# Designing a minibinder against a DUF2150 family protein

The target was a DUF2150 family protein from Halobacteria.

Target sequence: MNDSTELLDLQKRQQKHDKEHHRDIFTLPYPERMNHYVLHFSKYVGRMSRDYADDDMRIEQIEKTLADSFIVGLAAANTLNLDLQNELEKMFGLEANGVAEWGEALNPADDVMDSEELKEWLFTRMASPAGRMANAMESLDHMEPMNTREVLEEETVEIISDLLIAAENLGTDLEEILDERWTEIEEESIL

Starting binder sequence: MLEITVRLFQGENLEDLSEDAEKIIEAAAEKFEEALEEFDEEDIEEAFIDLNAWIDSDGKPYVNISFLLILKDGDEDLNFTRIDIDDLD

The predicted pose of the binder on its target:
């Protein structure tokens, strides 16, 4: 019925990618897989910070950073055994079917950002989840009492929601940029 | 023969689940059998069953589960489900 790709289909595609192209990570225990993704996400937040300081930034680089971050978000959700569709519905009290519909539902059309506003917004939105996830991973290493899983779950879903909003603001076909990025990574074995 | 890999993670702050382990295994096996109903087992190359045991914000223990089926034709099926441990007894 809907033309837009569903989150579960993207999660399946990411699992296939990880099994076939990142077997060394895919077969690791949960804490090591999550640490890998938290470190990668932190790297992309650093790239977002440098990108927004760059006056010559092109939309294609913003789209690449968006795709890379979304891929890591999908991998983290799969590692946490999260059904992203269900988690978004629970967190926001909303219903939507595909990624485009989610982007629209999460971000009413009245709040249009230009590319400079979007770069700053994206960095600002991603920095806090990255810090909280890093703190959660540090707590696992130090055996501290906290709901580490709940933090990782909530921040992963928040990251995905913010990236859906960003794609909506760019007018980007999220499935297309993800497909291009998966293809690029799979051909070059970049990770 | 279908190769099944089972992976369990239990959060450090979660109490020992050994008393509930048999009930959890039985519930997970039943849910796995339901996930297999759409497929002939001869068409499945591998299955991954991930069990992540945690505590929710109300202090109640649960297990998030994924079943990943790798089919011999290269297709995959991914299914998520949940066991609320207190509901087992």
């Amino acid at each position: 019925m809907n033309d837009s790709t569903e989150l579960l289909d993207l999660q399946k595609r990411q699992q296939k990618h990880d099994k076939e192209h990142h077997r060394d990570i895919f077969t690791l225990p949960y804490p090591e897989r999550m640490n890998h993704y938290v470190l990668h996400f932190s790297k992309y937040v650093g790239r977002m910070s440098r990108d927004y300081a760059d006056d010559d930034m092109r939309i294609e680089q913003i789209e690449k950073t968006l795709a890379d971050s979304f891929i890591v978000g999908l991998a983290a959700a799969n590692t946490l055994n999260l059904d992203l569709q269900n988690e978004l519905e629970k967190m926001f009290g909303l219903e939507a079917n595909g990624v485009a519909e989610w982007g629209e539902a999460l971000n009413p059309a009245d709040d249009v950002m230009d590319s400079e506003e979007l770069k700053e917004w994206l960095f600002t939105r991603m920095a806090s989840p990255a810090g909280r996830m890093a703190n959660a991973m540090e707590s696992l290493d130090h055996m501290e009492p906290m709901n580490t899983r709940e933090v990782l779950e909530e921040e992963t879903v928040e990251i995905i929601s913010d990236l859906l909003i960003a794609a909506e603001n760019l007018g980007t076909d999220l499935e297309e940029i993800l497909d291009e990025r998966w293809t690029e990574i799979e051909e070059e074995s970049i990770l | 023969m279908l190769e099944i890999t089972v992976r369990l993670f239990q959060g450090e702050n979660l109490e020992d689940l050994s008393e509930d382990a048999e009930k959890i295994i039985e519930a997970a096996a039943e849910k796995f059998e339901e996930a297999l109903e759409e497929f002939d087992e001869e068409d499945i190359e591998e299955a991954f069953i991930d069990l992540n045991a945690w505590i929710d914000s109300d202090g109640k223990p649960y297990v998030n589960i994924s079943f990943l089926l790798i089919l011999k034709d290269g297709d995959e099926d991914l299914n998520f489900t949940r066991i609320d441990i207190d509901d087992l007894d």

All structures and binding changes here were computed by a structure prediction model, not measured.

## Binder strand 4 and other sheet and loop positions

Step 1 applied R7E/F9Y/F80L to the starting design, which served as the first reference. R7 and F9 lay on strand 1 and F80 on strand 4, with unknown partners because that design had no reliable placement on the target. Computed binding went down. The variant could not be placed either, so the charge reversal, the added hydroxyl and the lost ring all remained possible causes.

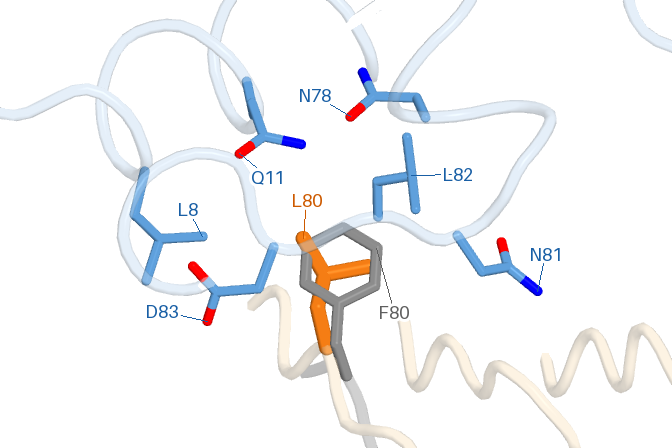
Binder F80L with target L8, Q11, N81, L82 and D83, showing the old side chain in gray, the new one in orange and target residues in blue. The close-ups each come from a single predicted structure, whose polar contacts are dashed; only those that persist from model to model count as bonds in the text.

Step 2 combined I55S on strand 2 with E76G/F80Y on strand 4, none of which had assignable contacts. The result was a poorer predicted binder, still without a dependable pose. Isoleucine suits a β-strand and glycine generally does not, so the sheet itself may have suffered.

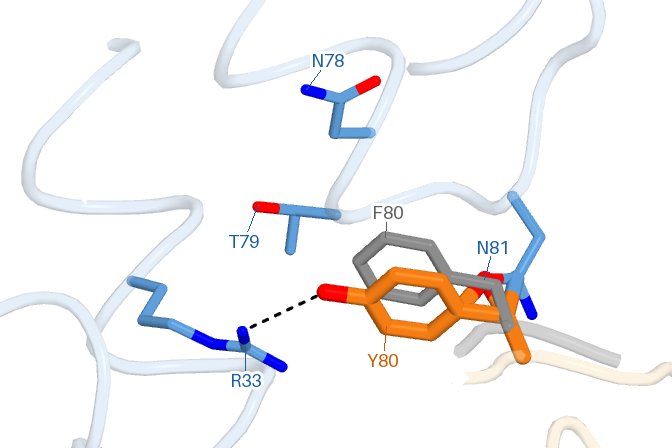
Binder F80Y with target R33, N78, T79 and N81, the old binder superimposed on the new pose.

Step 3, N13D/E76R, put an acid in a loop and reversed a charge on strand 4, at sites whose partners were unknown. The pair was computed to be unfavorable. No trustworthy contacts emerged to explain why.

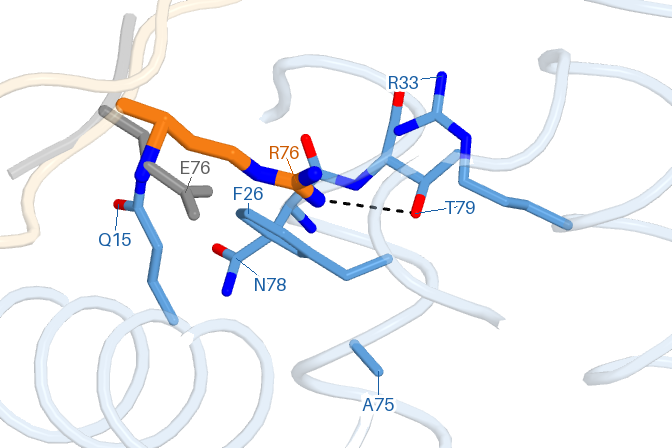
Binder E76R with target Q15, F26, R33 and N78, the old binder overlaid on the new pose.

In step 4, F9A/E12I/D50I trimmed an aromatic side chain on strand 1 and replaced acids in a loop and on strand 2, all without established contacts. These substitutions were predicted to destabilize the complex. The binder's placement stayed uncertain, and the cause with it.

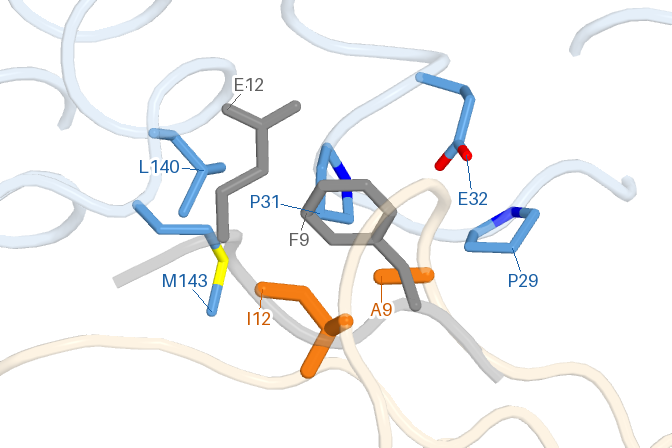
Binder F9A/E12I with target P29, P31, E32, L140 and M143, the old binder aligned to the new pose.

Step 5, N52K/S57A/E76K, added lysines to strands 2 and 4 and removed a loop hydroxyl, again where partners could not be assigned. Computed binding fell, and no clear pose appeared. As in step 3, a positive charge at position 76 accompanied a loss, though neither step tested it alone.

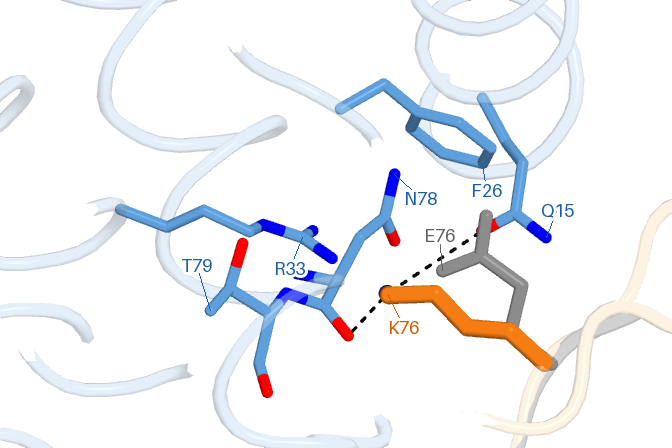
Binder E76K with target Q15, F26, R33, N78 and T79, the old binder superimposed on the new pose.

Step 6, F9M/F80T, exchanged two phenylalanines of unknown role for a flexible side chain and a small polar one. This was computed to be unfavorable. Losing aromatic surface may have mattered, but the docking was too uncertain to tell.

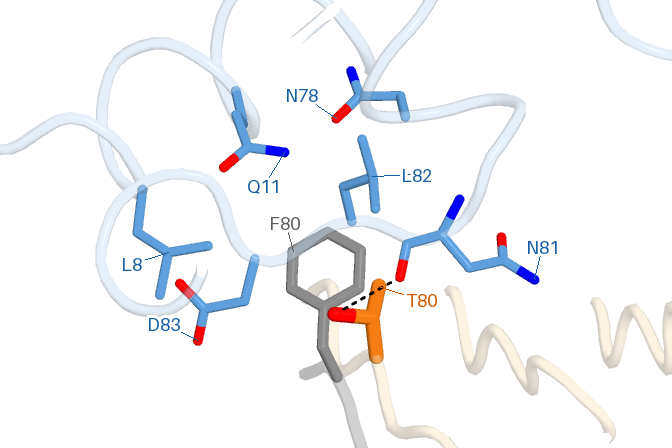
Binder F80T with target L8, Q11, N81, L82 and D83.

Step 7 stayed on strand 4 with D77Y/F80L, where neither old residue had defined contacts. The variant was a poorer predicted binder and lacked a convincing pose. Every replacement of F80 had come in a losing variant, which hinted that the phenylalanine was useful, although other substitutions always accompanied it. The starting design remained the reference.

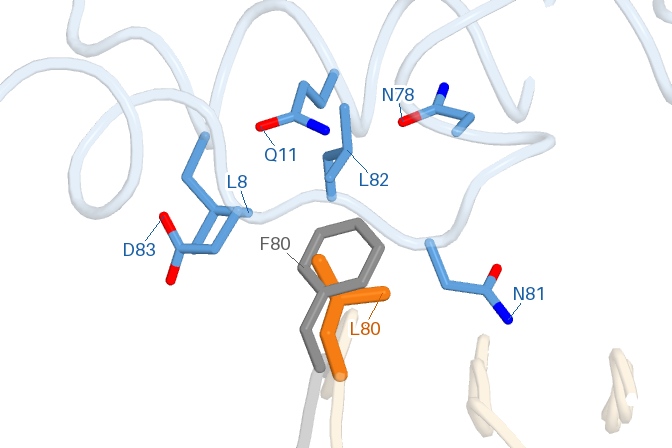
Binder F80L with target L8, Q11, N78, N81, L82 and D83.

## The aromatic positions of strands 1 and 2

Step 8, F9Y/I65V, added a hydroxyl on strand 1 and shortened a side chain on strand 3, at positions with no settled partners. Computed binding went up, and the variant became the reference. The binder now had a well-defined pose, with Y9 resting against target Y30 and P31 and V65 just grazing target N81. An aromatic ring fits well against tyrosine and proline, but phenylalanine offers one too, so these contacts did not establish which substitution helped. F9Y had also been part of step 1, suggesting that the accompanying changes mattered.

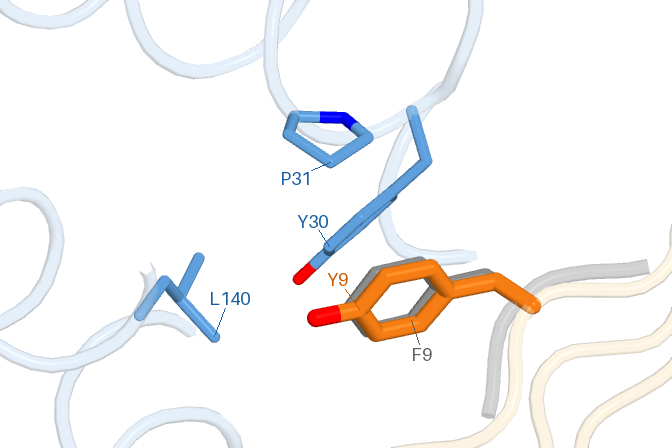
Binder F9Y with target Y30, P31 and L140.

Step 9 introduced F48Y/L51A/L68T. On strand 2, F48 had leaned on target F26 and L51 had only brushed target N81, while L68 on strand 3 had lain against target Q15. The set was predicted to destabilize the complex greatly, and the pose became unreliable again. Shrinking two leucines may have removed packing within the binder or at the interface, and a hydroxyl at position 48 may have fitted poorly beside target F26.

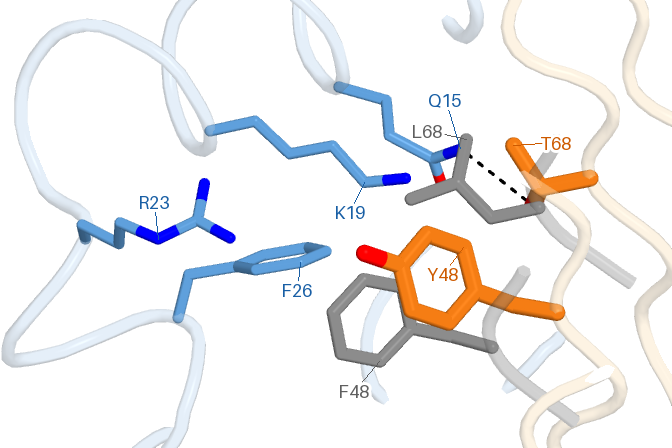
Binder F48Y/L68T with target Q15, K19, R23 and F26.

Step 10 made G11E/W54Y/E76I. Loop residue G11 had no lasting contact, W54 on strand 2 had packed against target Y30 and R149, and E76 had rested on target K16. The variant was a much better predicted binder and took over as the reference.

Y54 kept the packing on target R149 and hydrogen-bonded to target Y30, which binder N52 now also pressed against. I76 stayed against target K16, and E11 made only glancing contact with target R149. The smaller ring with its polar tip plausibly let strand 2 settle more closely around target Y30, though the gain belonged to all three substitutions together.

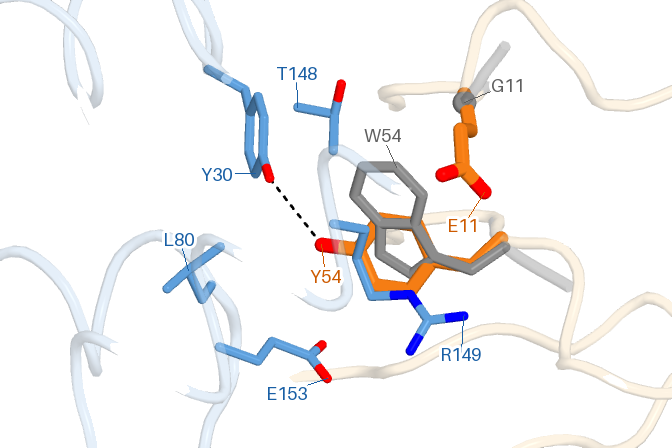
Binder W54Y/G11E with target Y30, L80, T148, R149 and E153.

## The target helix bearing K12, K16 and K19

Step 11 was L68W/I76D. L68 had been in contact with target Q15 and F26, and I76 with target K16. The pair was predicted to stabilize the complex and was carried into the reference.

W68 spread across target Q15, K16, K19 and F26. D76 formed salt bridges with target K12 and K16, along with a backbone hydrogen bond to that K12. Elsewhere, binder I55 gained packing on target M146, while binder F80 lost its packing on target L8. The two new residues probably suited different parts of the lysines, the broad indole covering their hydrocarbon stems and the carboxylate pairing with their charged ends.

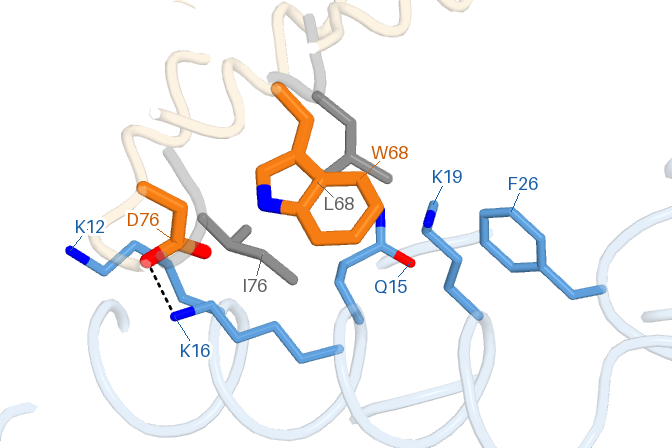
Binder L68W/I76D with target K12, Q15, K16, K19 and F26.

Step 12 tested N52G/W68D. N52 had packed against target Y30 and hydrogen-bonded to the backbone of target T79, and W68 had covered target Q15, K16, K19 and F26. Computed binding dropped sharply.

G52 held no consistent contact. D68 made a hydrogen bond to target Q15 and a salt bridge with target K19, but binder E46 traded its own bridge with that lysine for one with target R23. Binder D50 also lost its backbone hydrogen bond to target N81, and binder D56 came close to the like charge of target E150. The new polar contacts apparently could not repay the lost packing, and glycine may have loosened strand 2 as well.

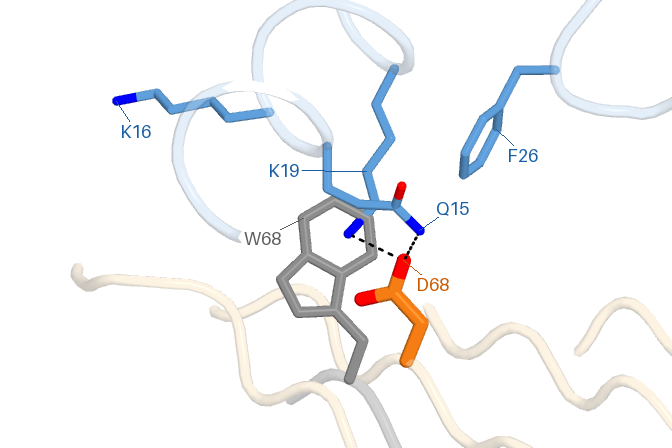
Binder W68D with target Q15, K16, K19 and F26.

## Strands 3 and 4, from target N81 to the lysines

Step 13 brought D56N/N64R/D76I. D56 on strand 2 had been at the fringe of target R149 and E150, N64 on strand 3 had made a backbone hydrogen bond to target N81, and D76 had paired with target K12 and K16. The combination was computed to be strongly unfavorable.

R64 kept the backbone bond and formed salt bridges with target E87 and E153, but also approached the positive charge of target K90. N56 only skimmed target M146. I76 retained packing on target K16 without either salt bridge, and that lysine lost its contacts with binder W68 and G74. Isoleucine had been acceptable in step 10, so the likelier problem at position 76 was giving up what aspartate supplied. The other two substitutions may have added to the cost.

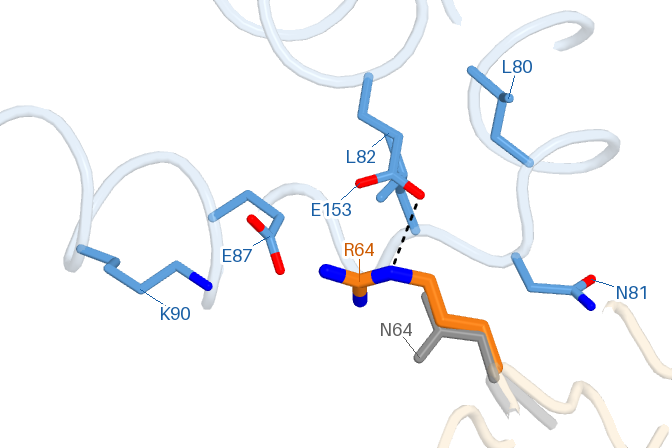
Binder N64R with target N81, L82, E87, K90 and E153.

In step 14, W68D/I83L replaced the tryptophan lying over target Q15, K16, K19 and F26, together with a strand 4 residue that had no regular target contact. This gave a far poorer predicted binder, which could no longer be placed with confidence. Since I83L was conservative, loss of the indole was the more probable cause, although an effect on the binder's own packing could not be excluded.

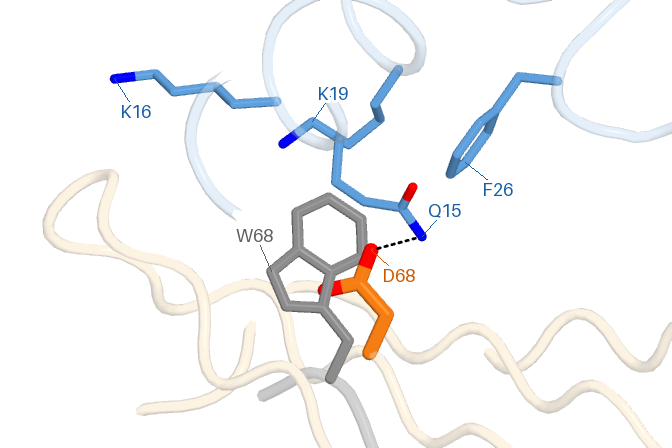
Binder W68D shown among target Q15, K16, K19 and F26.

Step 15, N64R/W68D/I70D, fell entirely on strand 3. N64 had made its backbone bond to target N81, W68 had spanned target Q15, K16, K19 and F26, and I70 had sat against target K19. Computed binding went down.

R64 again bridged to target E87 and E153 while lying near K90. D68 bonded to and packed against target Q15 and K19, whereas D70 scarcely reached that lysine. As in step 12, acids seemed a poor substitute for hydrophobic cover here, despite the nearby positive charges. The contacts did not make clear why this loss was milder than those of the other W68D variants.

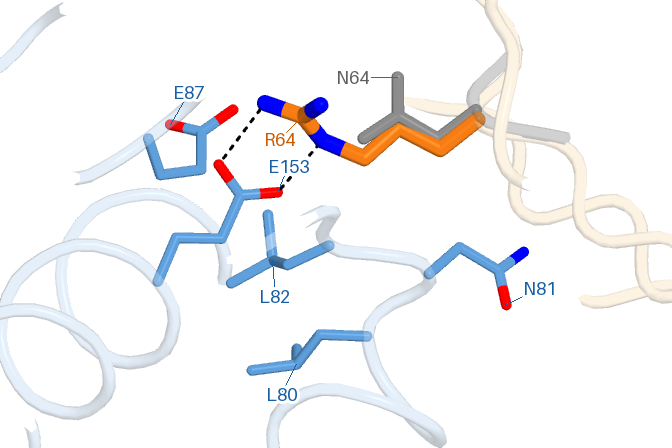
Binder N64R with target L80, N81, L82, E87 and E153.

## Around target Y30, P31 and R149

Step 16 made Y9V/D56N. Y9 had rested on target Y30 and P31, and D56 had made marginal contact with target R149 and E150. The pair was predicted to destabilize the complex severely.

V9 reached target Y30 but not P31, and N56 stayed at the edge of target E150. Binder N52 lost its packing on target Y30, and binder I55 and Y62 lost their hydrogen bonds to target R149. New hydrogen bonds from binder Y62 and N64 to target E153 did not compensate. Valine may have been too short to hold this end of the sheet in position, but D56N appeared in both this large loss and that of step 13, so it could not be assumed harmless.

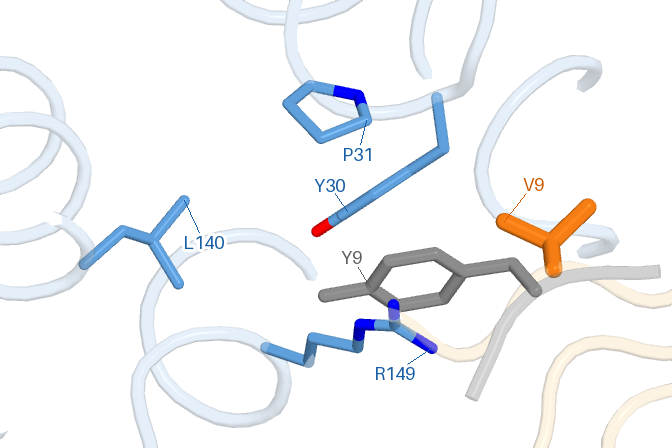
Binder Y9V with target Y30, P31, L140 and R149.

## The interface as a whole

The best design was the reference established in step 11. It carried F9Y/G11E/W54Y/I65V/L68W/E76D relative to the start and was a far better predicted binder, with a confidently modelled interface.

Final binder sequence: MLEITVRLYQEENLEDLSEDAEKIIEAAAEKFEEALEEFDEEDIEEAFIDLNAYIDSDGKPYVNVSFWLILKDGDDDLNFTRIDIDDLD

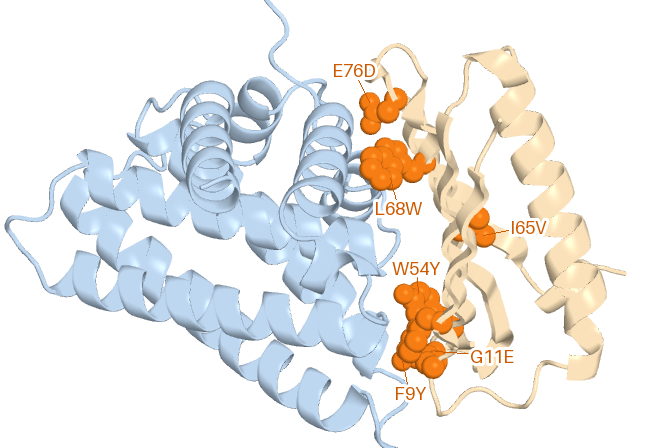
The final complex, with the target in pale blue, the binder in pale orange and side chains that differ from the start as orange spheres.

The predictions favored a binder sheet that laid aromatic side chains on two target patches. On one, tyrosines at binder positions 9 and 54 met target Y30, P31 and R149, supported by binder N52, I55 and Y62. On the other, a tryptophan at position 68 covered target Q15, K16, K19 and F26, with hydrophobic binder F48 and I70 alongside. Acids fitted at binder position 76, where aspartate paired with target K12 and K16, and at position 46, where glutamate paired with target K19. The target's N81 loop was held by hydrogen bonds from binder D50, N64 and S66 and by packing from binder F80.

The predictions disfavored variants with small or acidic residues at binder position 68, nonaromatic residues at 9, glycine substituted into the strands, or replacements of F48, D56, N64, I70 or F80. Because substitutions always came in groups, these preferences remained inferences, the best supported being to avoid aspartate at 68. New salt bridges accompanied better computed binding when aromatic packing grew with them, and did not rescue variants that gave up existing packing or the lysine pairings.